User: Here is the target, the crossover junction endodeoxyribonuclease RusA from Moraxellaceae: MSEKLIFSEVLPFPPSVNKYWRMGKTWDGKRVTHLSSEAKTFTKEVAVIVAKKAGTTYSAKRLKGEFILHPKTKTKIDIDNRLKGLLDAMQKAYLYADDEQFDEITIRRGSVIKGGSVEVRIWEI

And here is the starting nanobody: EVQLVESGGGVVQPGGSLRLSCVASRIDYRLDFMAWYRQTPGNQRDWLATILDSGSSIYADSVKGRFTVSRDNAKNTVYLQMNSLRPEDTALYYCRDFIDGYWGQGTLVTVSS

Co-folded model of the target and the binder:
């Protein structure tokens, strides 16, 4: 069967995984994980774009993803540590149920763009 | 664990109005970036409206002009005002928290004469 494109948008530049989640403790000392301020902002921005562009688009099928990261500057960055936050934000935006649905992911570095961005394409396979 | 609780569903005639409410089960949980969805049997949940913590809102084309999402931050409550209801609006209505991914249990709206 041919692949079906379900989502094709430009999203804001994802936060690094190193800055995405923060560890904290409850009043009784239990360790908890929560989104950082940067991750909350990114998550909200992604949710707005998905709502406006994809509305009722949701897939429970197997997925293929292509992600092109556009850095903010020529400064070296690791492209692989941007993926986890991106997948989490798209899941929270209800584009899919679980990032384990991806059988294939391609991520590459694109040209420098002011402010940075990521081109996202997602297919059902 | 937090549960979202929807209320205000019921039976209404075509052209009627209902106002749905969404609250958190814990009083210390602040509602933030919230949305409304609805679901008919055998179908996926359909997005209806999103409201930001700022009060700005976005709507699906199918409900734009008829539905209004709003919030009262003092009461930690999000609302969906549904006007000019039609039989096709019959569904189970859910609120959702996008930051932590919580859903409510849903409140049933039935539009029939």
């Amino acid at each position: 069967m041919s692949e079906k494109l379900i989502f094709s948008e430009v999203l804001p530049f994802p936060p690094s995984v190193n800055k995405y989640w923060r560890m904290g403790k409850t009043w009784d000392g239990k360790r908890v994980t929560h989104l950082s301020s940067e991750a909350k902002t990114f998550t909200k921005e992604v949710a707005v774009i998905v709502a406006k562009k994809a509305g009722t688009t949701y897939s429970a099928k197997r997925l293929k993803g292509e992600f092109i990261l556009h850095p903010k500057t020529k400064t070296k960055i690791d492209i692989d540590n941007r993926l986890k936050g991106l997948l989490d934000a798209m899941q929270k935006a209800y584009l899919y149920a679980d990032d384990e649905q991806f059988d294939e992911i391609t991520i590459r570095r694109g040209s420098v763009i002011k402010g940075g961005s990521v081109e996202v394409r997602i297919w059902e396979i | 664990e937090v549960q979202l609780v929807e209320s205000g569903g019921g039976v209404v005639q075509p052209g009627g109005s209902l106002r749905l409410s969404c609250v958190a089960s814990r009083i210390d949980y602040r509602l933030d970036f919230m949305a409304w969805y609805r679901q008919t049997p055998g179908n996926q949940r359909d997005w209806l409206a999103t409201i930001l913590d700022s009060g700005s809102s976005i709507y699906a084309d199918s409900v734009k002009g008829r539905f209004t999402v709003s919030r009262d931050n003092a009461k930690n409550t999000v609302y969906l005002q549904m006007n000019s209801l039609r039989p096709e609006d019959t569904a189970l209505y859910y609120c959702r928290d996008f930051i932590d991914g919580y859903w409510g249990q849903g409140t049933l709206v039935t539009v029939s004469s």

Where do they meet?

Advisor: The site spans the target's helical residues K40, T43, K44, A47, V48, A51, K52, Q91, K92 and A93, strand residue L35, and loop residues W27, G55, T56, Y58 and Y94. It mixes lysines with hydrophobic surface, and the binder meets it with all three CDRs and part of its framework. Numbering is sequential along each chain, without an antibody scheme. The structures are models, so every effect on binding is a prediction.

User: The first trial is R to D at position 96, in CDR3. The arginine hydrogen-bonds to the backbone of target K92. What happens?

Advisor: Predicted binding is reduced, and the model cannot place the binder reliably. Aspartate is probably too short for that bond, and cannot donate to a backbone carbonyl. The parent sequence, meaning the best so far, stays.

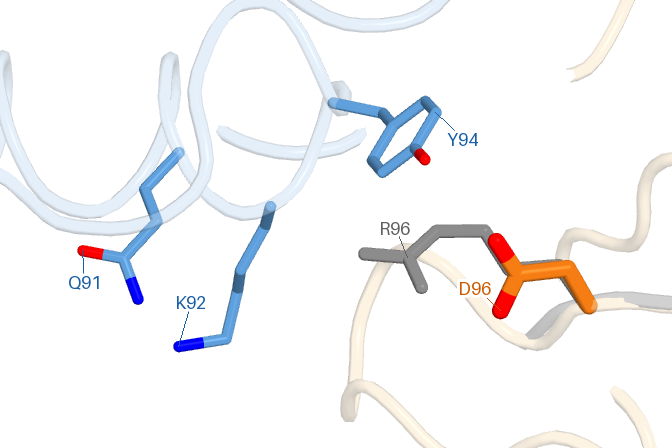
R to D at position 96, with the variant laid onto the earlier pose, showing the old side chain in gray, the new in orange and target Q91, K92 and Y94 in blue. In every panel, a dashed line is a polar contact in that particular model; the description keeps to bonds found in a majority of the models.

User: What about I to Y at position 58, in CDR2, with F to Y at position 98, in CDR3? I58 lies against target V48 and K52, and F98 against A47 and A93.

Advisor: The pair is predicted to stabilize the complex, and both mutations enter the parent sequence. Each tyrosine keeps its predecessor's partners. Binder F33 trades target V48 for T43, while binder D32 and I99 lose K44. The rings may cover these patches better, but this trial cannot divide the credit.

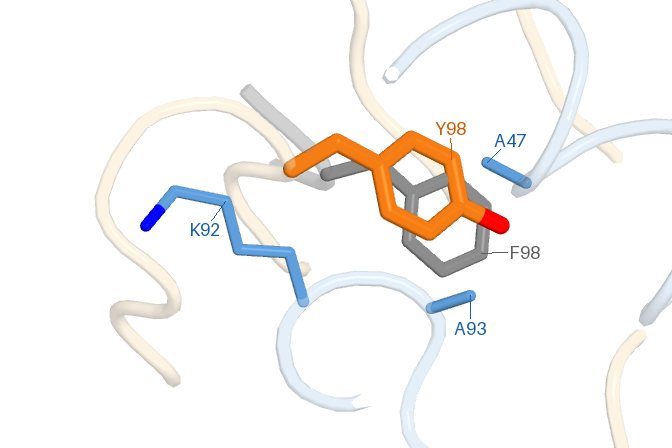
F to Y at position 98, with target A47, K92 and A93.

User: And L to P at position 52? This CDR2 leucine rests on target K44 and V48.

Advisor: The modelled interaction gets stronger, so the proline is carried forward. It makes no lasting target contact, but binder D32 regains its salt bridge to K44, I99 meets K44 again, and F33 leaves T43. Proline may stiffen the loop or make room around that lysine.

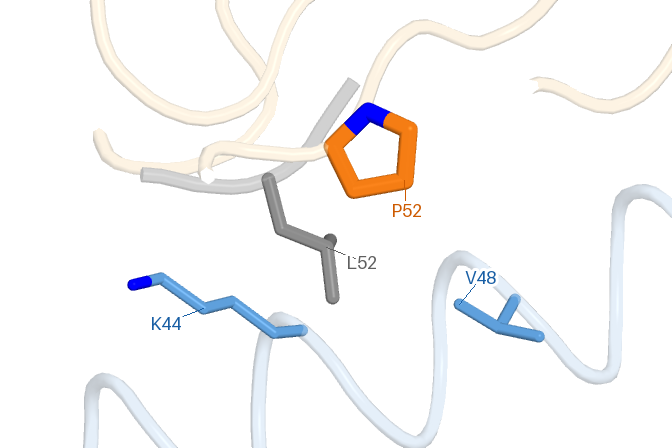
L to P at position 52, with target K44 and V48.

User: Next come F to A at position 33, in CDR1, and Y to E at position 98. F33 touches target K44, A47 and V48, and Y98 covers A47 and A93.

Advisor: This variant is much less likely to bind, by the model, and is dropped. No dependable binding position emerges. A charge facing two alanines could be costly, but this trial alone cannot separate the mutations.

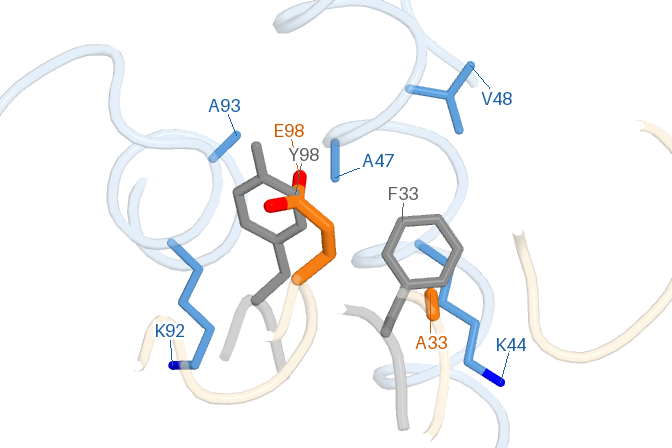
Y to E at position 98 and F to A at position 33, with target K44, A47, V48, K92 and A93.

User: How does I to S at position 99 fare? The isoleucine sits against target K40 and K44.

Advisor: Predicted binding is far weaker, so isoleucine stays. Serine only grazes target L35, K44 and K92. Lysines have long hydrocarbon stems, which a small polar side chain probably cannot cover.

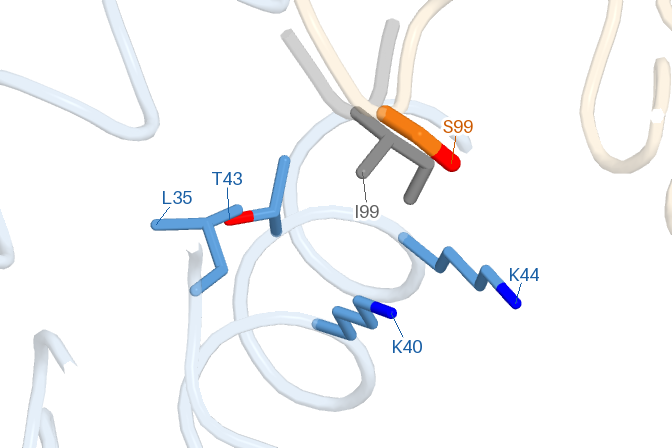
I to S at position 99, with target L35, K40, T43 and K44.

User: Take Y to F at position 98, where tyrosine contacts target A47 and A93.

Advisor: The modelled interaction gets weaker, and tyrosine is retained. Phenylalanine keeps A47 but loses A93. The hydroxyl may help seat the ring in this parent sequence, although no hydrogen bond is evident.

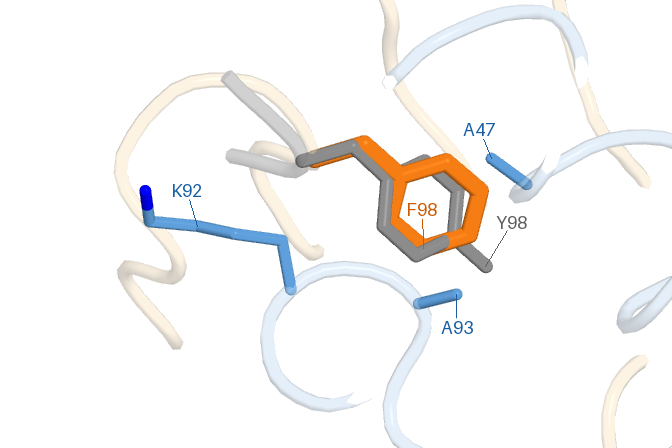
Y to F at position 98, with target A47, K92 and A93.

User: What about Y to F at position 58, where the binder's ring lies on target V48 and K52?

Advisor: Predicted binding is essentially unchanged, and the parent sequence stays. Phenylalanine keeps both partners and adds A51, suggesting that the ring matters more here than the hydroxyl.

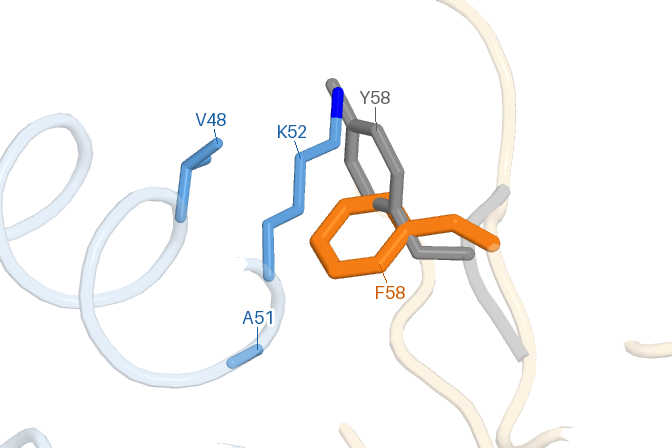
Y to F at position 58, with target V48, A51 and K52.

User: Suppose we take Y to R at position 98, again facing target A47 and A93.

Advisor: That is predicted to destabilize the complex greatly, and it is discarded. The model finds no convincing arrangement. A flexible, positive side chain probably suits neither the alanines nor the surrounding lysines.

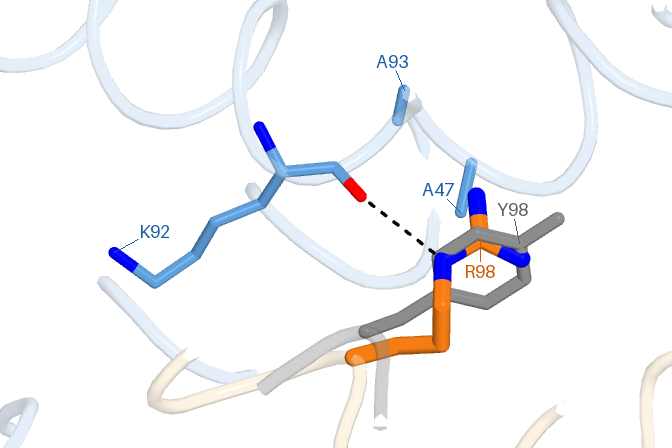
Y to R at position 98, with target A47, K92 and A93.

User: What does F to A at position 33 do alone? The ring contacts target K44, A47 and V48.

Advisor: Predicted binding is greatly improved, and this becomes the parent sequence. Alanine merely brushes K44, but binder W47 now reaches target T56, T50 reaches A51, and P52 reaches V48. The bulky ring may have been holding the surfaces apart. This also points to the glutamate at 98 as the problem in the earlier pairing.

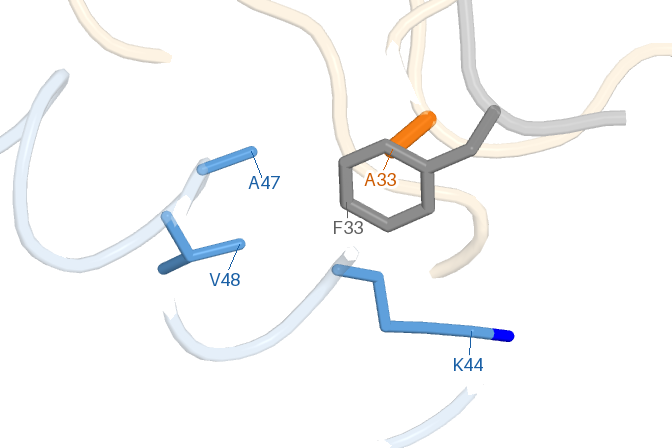
F to A at position 33, with target K44, A47 and V48.

User: On that parent sequence, what about Y to I at position 98, over target A47 and A93?

Advisor: The modelled interaction gets much weaker, so tyrosine remains. Isoleucine holds only A47, and binder W47, P52 and R96 lose target T56, V48 and Y94, respectively. Hydrophobicity alone seems insufficient without tyrosine's reach and flat shape.

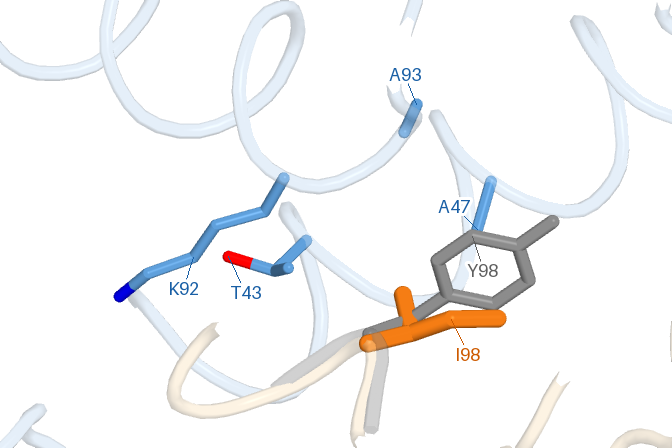
Y to I at position 98, with target T43, A47, K92 and A93.

User: Consider D to E at position 28, in CDR1, with G to R at position 101, in CDR3. D28 has no regular target partner, and G101 skims target K92.

Advisor: Predicted binding is sharply reduced, and neither is kept. E28 still has no partner, while R101 presses on K92, bringing like charges together. Binder D32 and I99 gain packing, but W47, P52 and Y58 lose some. Repulsion is plausible, though the arginine is not tested alone.

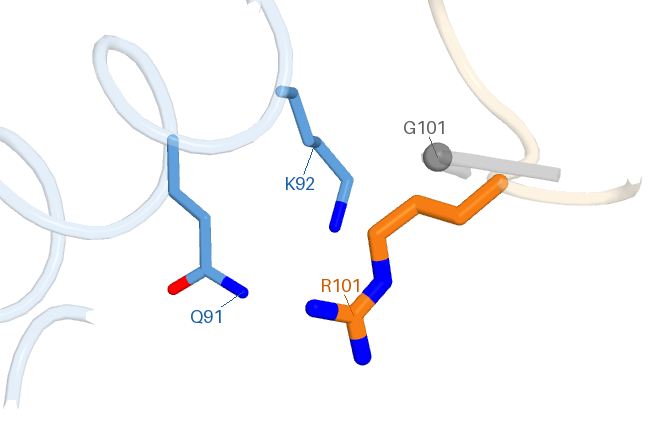
G to R at position 101, with target Q91 and K92.

User: And R to S at position 96 with D to G at position 100? R96 now hydrogen-bonds to the backbone of target Q91 and K92 and leans on Y94. D100 lightly touches L35 and K92.

Advisor: By the model, this variant is far less likely to bind, and it is set aside. Its placement is uncertain. Losing arginine's bonds would fit the first trial, but glycine could also loosen CDR3.

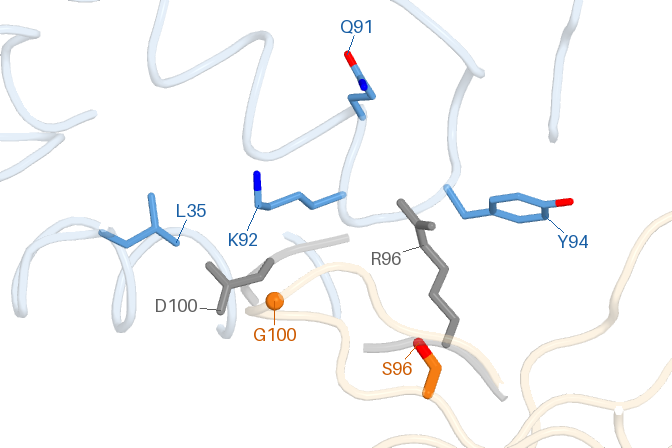
R to S at position 96 and D to G at position 100, with target L35, Q91, K92 and Y94.

User: What follows from Y to G at position 58? The tyrosine now spans target V48, A51 and K52.

Advisor: Predicted binding is much weaker, and the parent sequence stands. Glycine has no sustained contact. Binder A33 settles on K44, but Y37, W47 and T50 lose target Y94, T56 and A51, respectively. The ring seems to support packing well beyond its own patch.

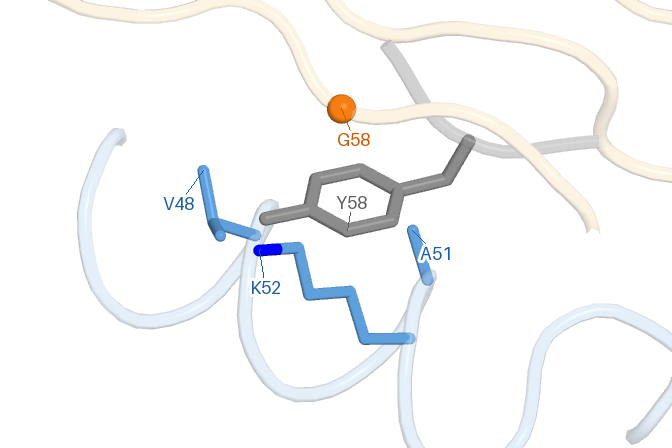
Y to G at position 58, with target V48, A51 and K52.

User: Now take D to Y at position 28 with G to V at position 101. D28 lacks a stable partner, and G101 grazes target K92.

Advisor: Together they are predicted to destabilize the complex, so neither is adopted. Neither new residue holds the target. Binder D32, A33 and I99 gain packing, but W47 loses T56 and R96 loses its bond to Q91. Valine might distort CDR3, though the contacts leave the cause unclear.

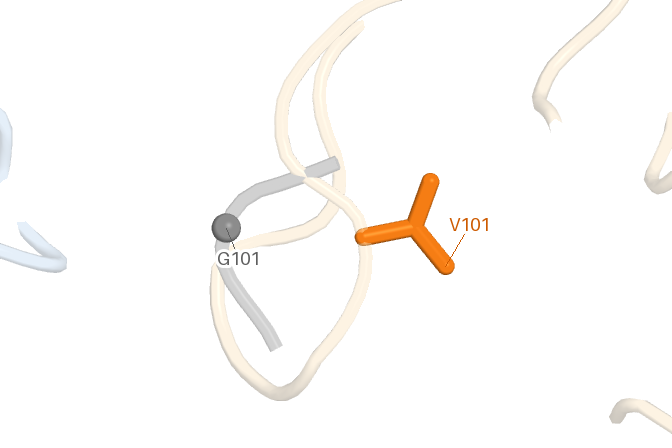
G to V at position 101, with the old binder laid onto the new pose and no target residue near enough to draw.

User: How about Y to W at position 58, over target V48, A51 and K52?

Advisor: Predicted binding is markedly reduced, so tyrosine stays. Tryptophan keeps V48 and K52 but misses A51, while binder W47 loses T56 and P52 loses V48. The larger ring may prevent a close fit.

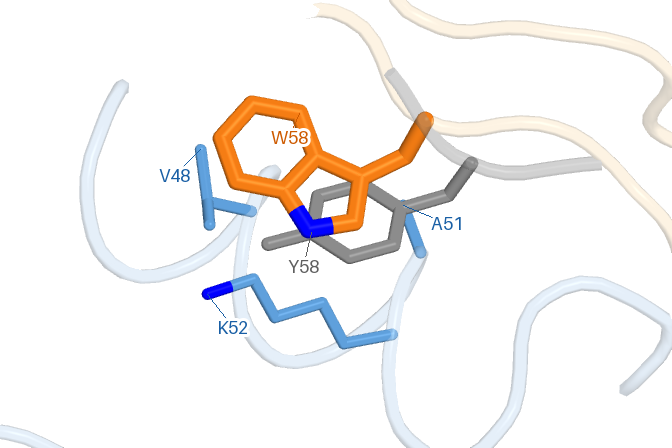
Y to W at position 58, with target V48, A51 and K52.

User: What if M to V at position 34 accompanies Y to G at position 58? M34, in CDR1, has no persistent target contact, while the tyrosine covers target V48, A51 and K52.

Advisor: The modelled interaction gets far weaker, and the pair is dropped. No trustworthy complex emerges. Glycine alone already carries a large predicted cost, and valine's contribution is unclear.

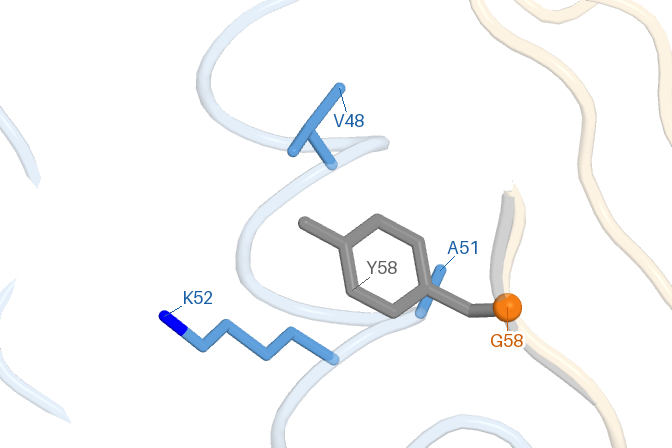
Y to G at position 58, with the variant laid onto the earlier pose beside target V48, A51 and K52.

User: And Y to W at position 58 with G to A at position 101? The tyrosine meets target V48, A51 and K52, and the glycine just reaches K92.

Advisor: Predicted binding is far weaker, leaving the parent sequence in place. A101 rests on K92, but the losses seen with tryptophan alone recur, and binder R96 loses its bond to Q91. The oversized ring could explain much of this.

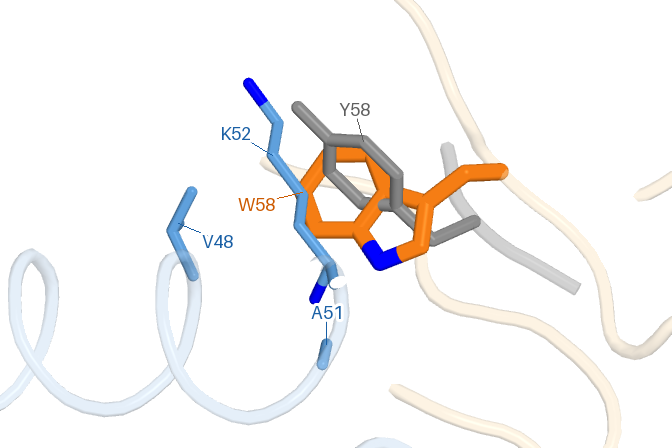
Y to W at position 58, with target V48, A51 and K52.

User: What about Y to F at position 58 with I to L at position 99? The tyrosine covers target V48, A51 and K52. I99 lies on K40 and K44, and its backbone hydrogen-bonds to K92.

Advisor: The combination is predicted to destabilize the complex substantially and is not kept. Both residues preserve those contacts, and L99 adds T43. Binder A33 gains K44, but W47 loses T56 and P52 loses V48. Leucine's different branching is a suspect, although phenylalanine's earlier neutral result comes from another parent sequence.

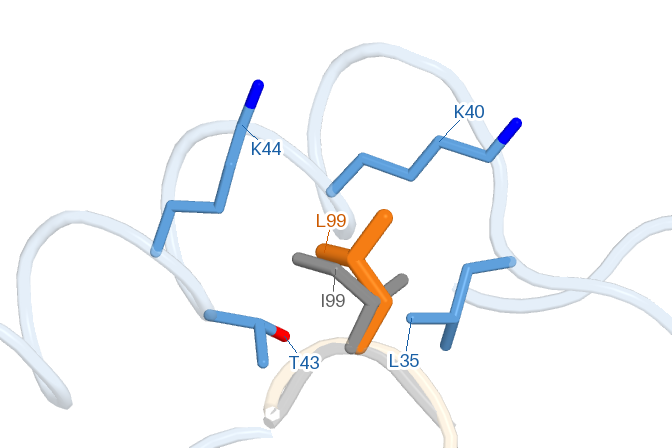
I to L at position 99, with target L35, K40, T43 and K44.

User: Consider D to E at position 32 with Y to D at position 58. D32 forms a salt bridge with target K44, and the tyrosine lies across V48, A51 and K52.

Advisor: Predicted binding is greatly reduced, and neither mutation is retained. E32 bridges both K40 and K44, and binder D46 gains T56. However, D58 touches only K52, and binder T50 and P52 lose A51 and V48. The added charge pairing probably cannot replace the ring's hydrophobic cover.

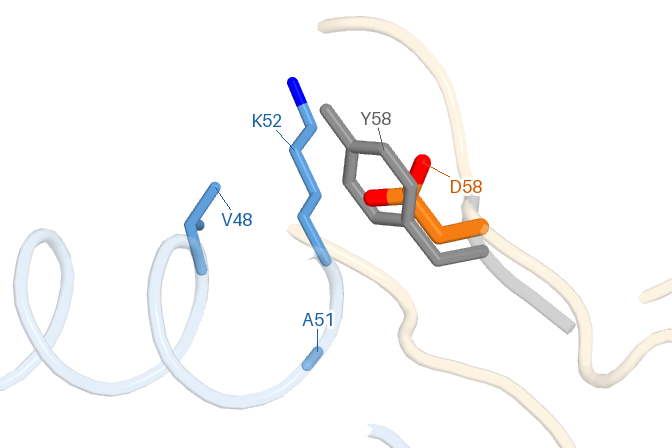
Y to D at position 58, with target V48, A51 and K52.

User: Which design comes out best overall?

Advisor: It carries F to A at position 33, L to P at position 52, I to Y at position 58 and F to Y at position 98. Its predicted binding is far stronger than the starting design's, with a confidently modelled interface: EVQLVESGGGVVQPGGSLRLSCVASRIDYRLDAMAWYRQTPGNQRDWLATIPDSGSSYYADSVKGRFTVSRDNAKNTVYLQMNSLRPEDTALYYCRDYIDGYWGQGTLVTVSS

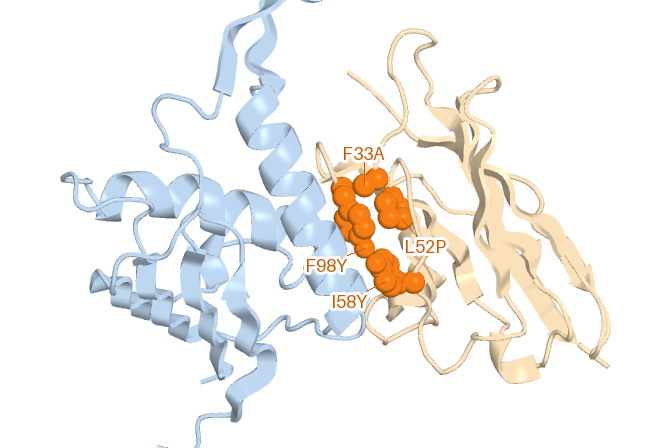
The whole final complex, with the target pale blue, the binder pale orange and side chains that differ from the start as orange spheres.

User: So what does this target want from a binder?

Advisor: The predictions favor a single aromatic ring at binder position 58 over target V48, A51 and K52, and tyrosine at 98 over A47 and A93. They favor arginine at 96 to bond with the backbone of target Q91 and K92, and isoleucine at 99 along the stems of K40 and K44. Alanine at 33 and proline at 52 appear to let the surfaces close. In the best model, binder D32 and D53 pair with target K44, framework Y37 and W103 meet Y94, and W47 covers A51, G55 and T56.

The predictions argue against charge or isoleucine at 98, glycine or tryptophan at 58, serine at 99, phenylalanine at 33 and losing arginine at 96. Glycine looks safest at 101, though its replacements appear only in pairs. Overall, they favor a close fit over simply adding bulk or charge.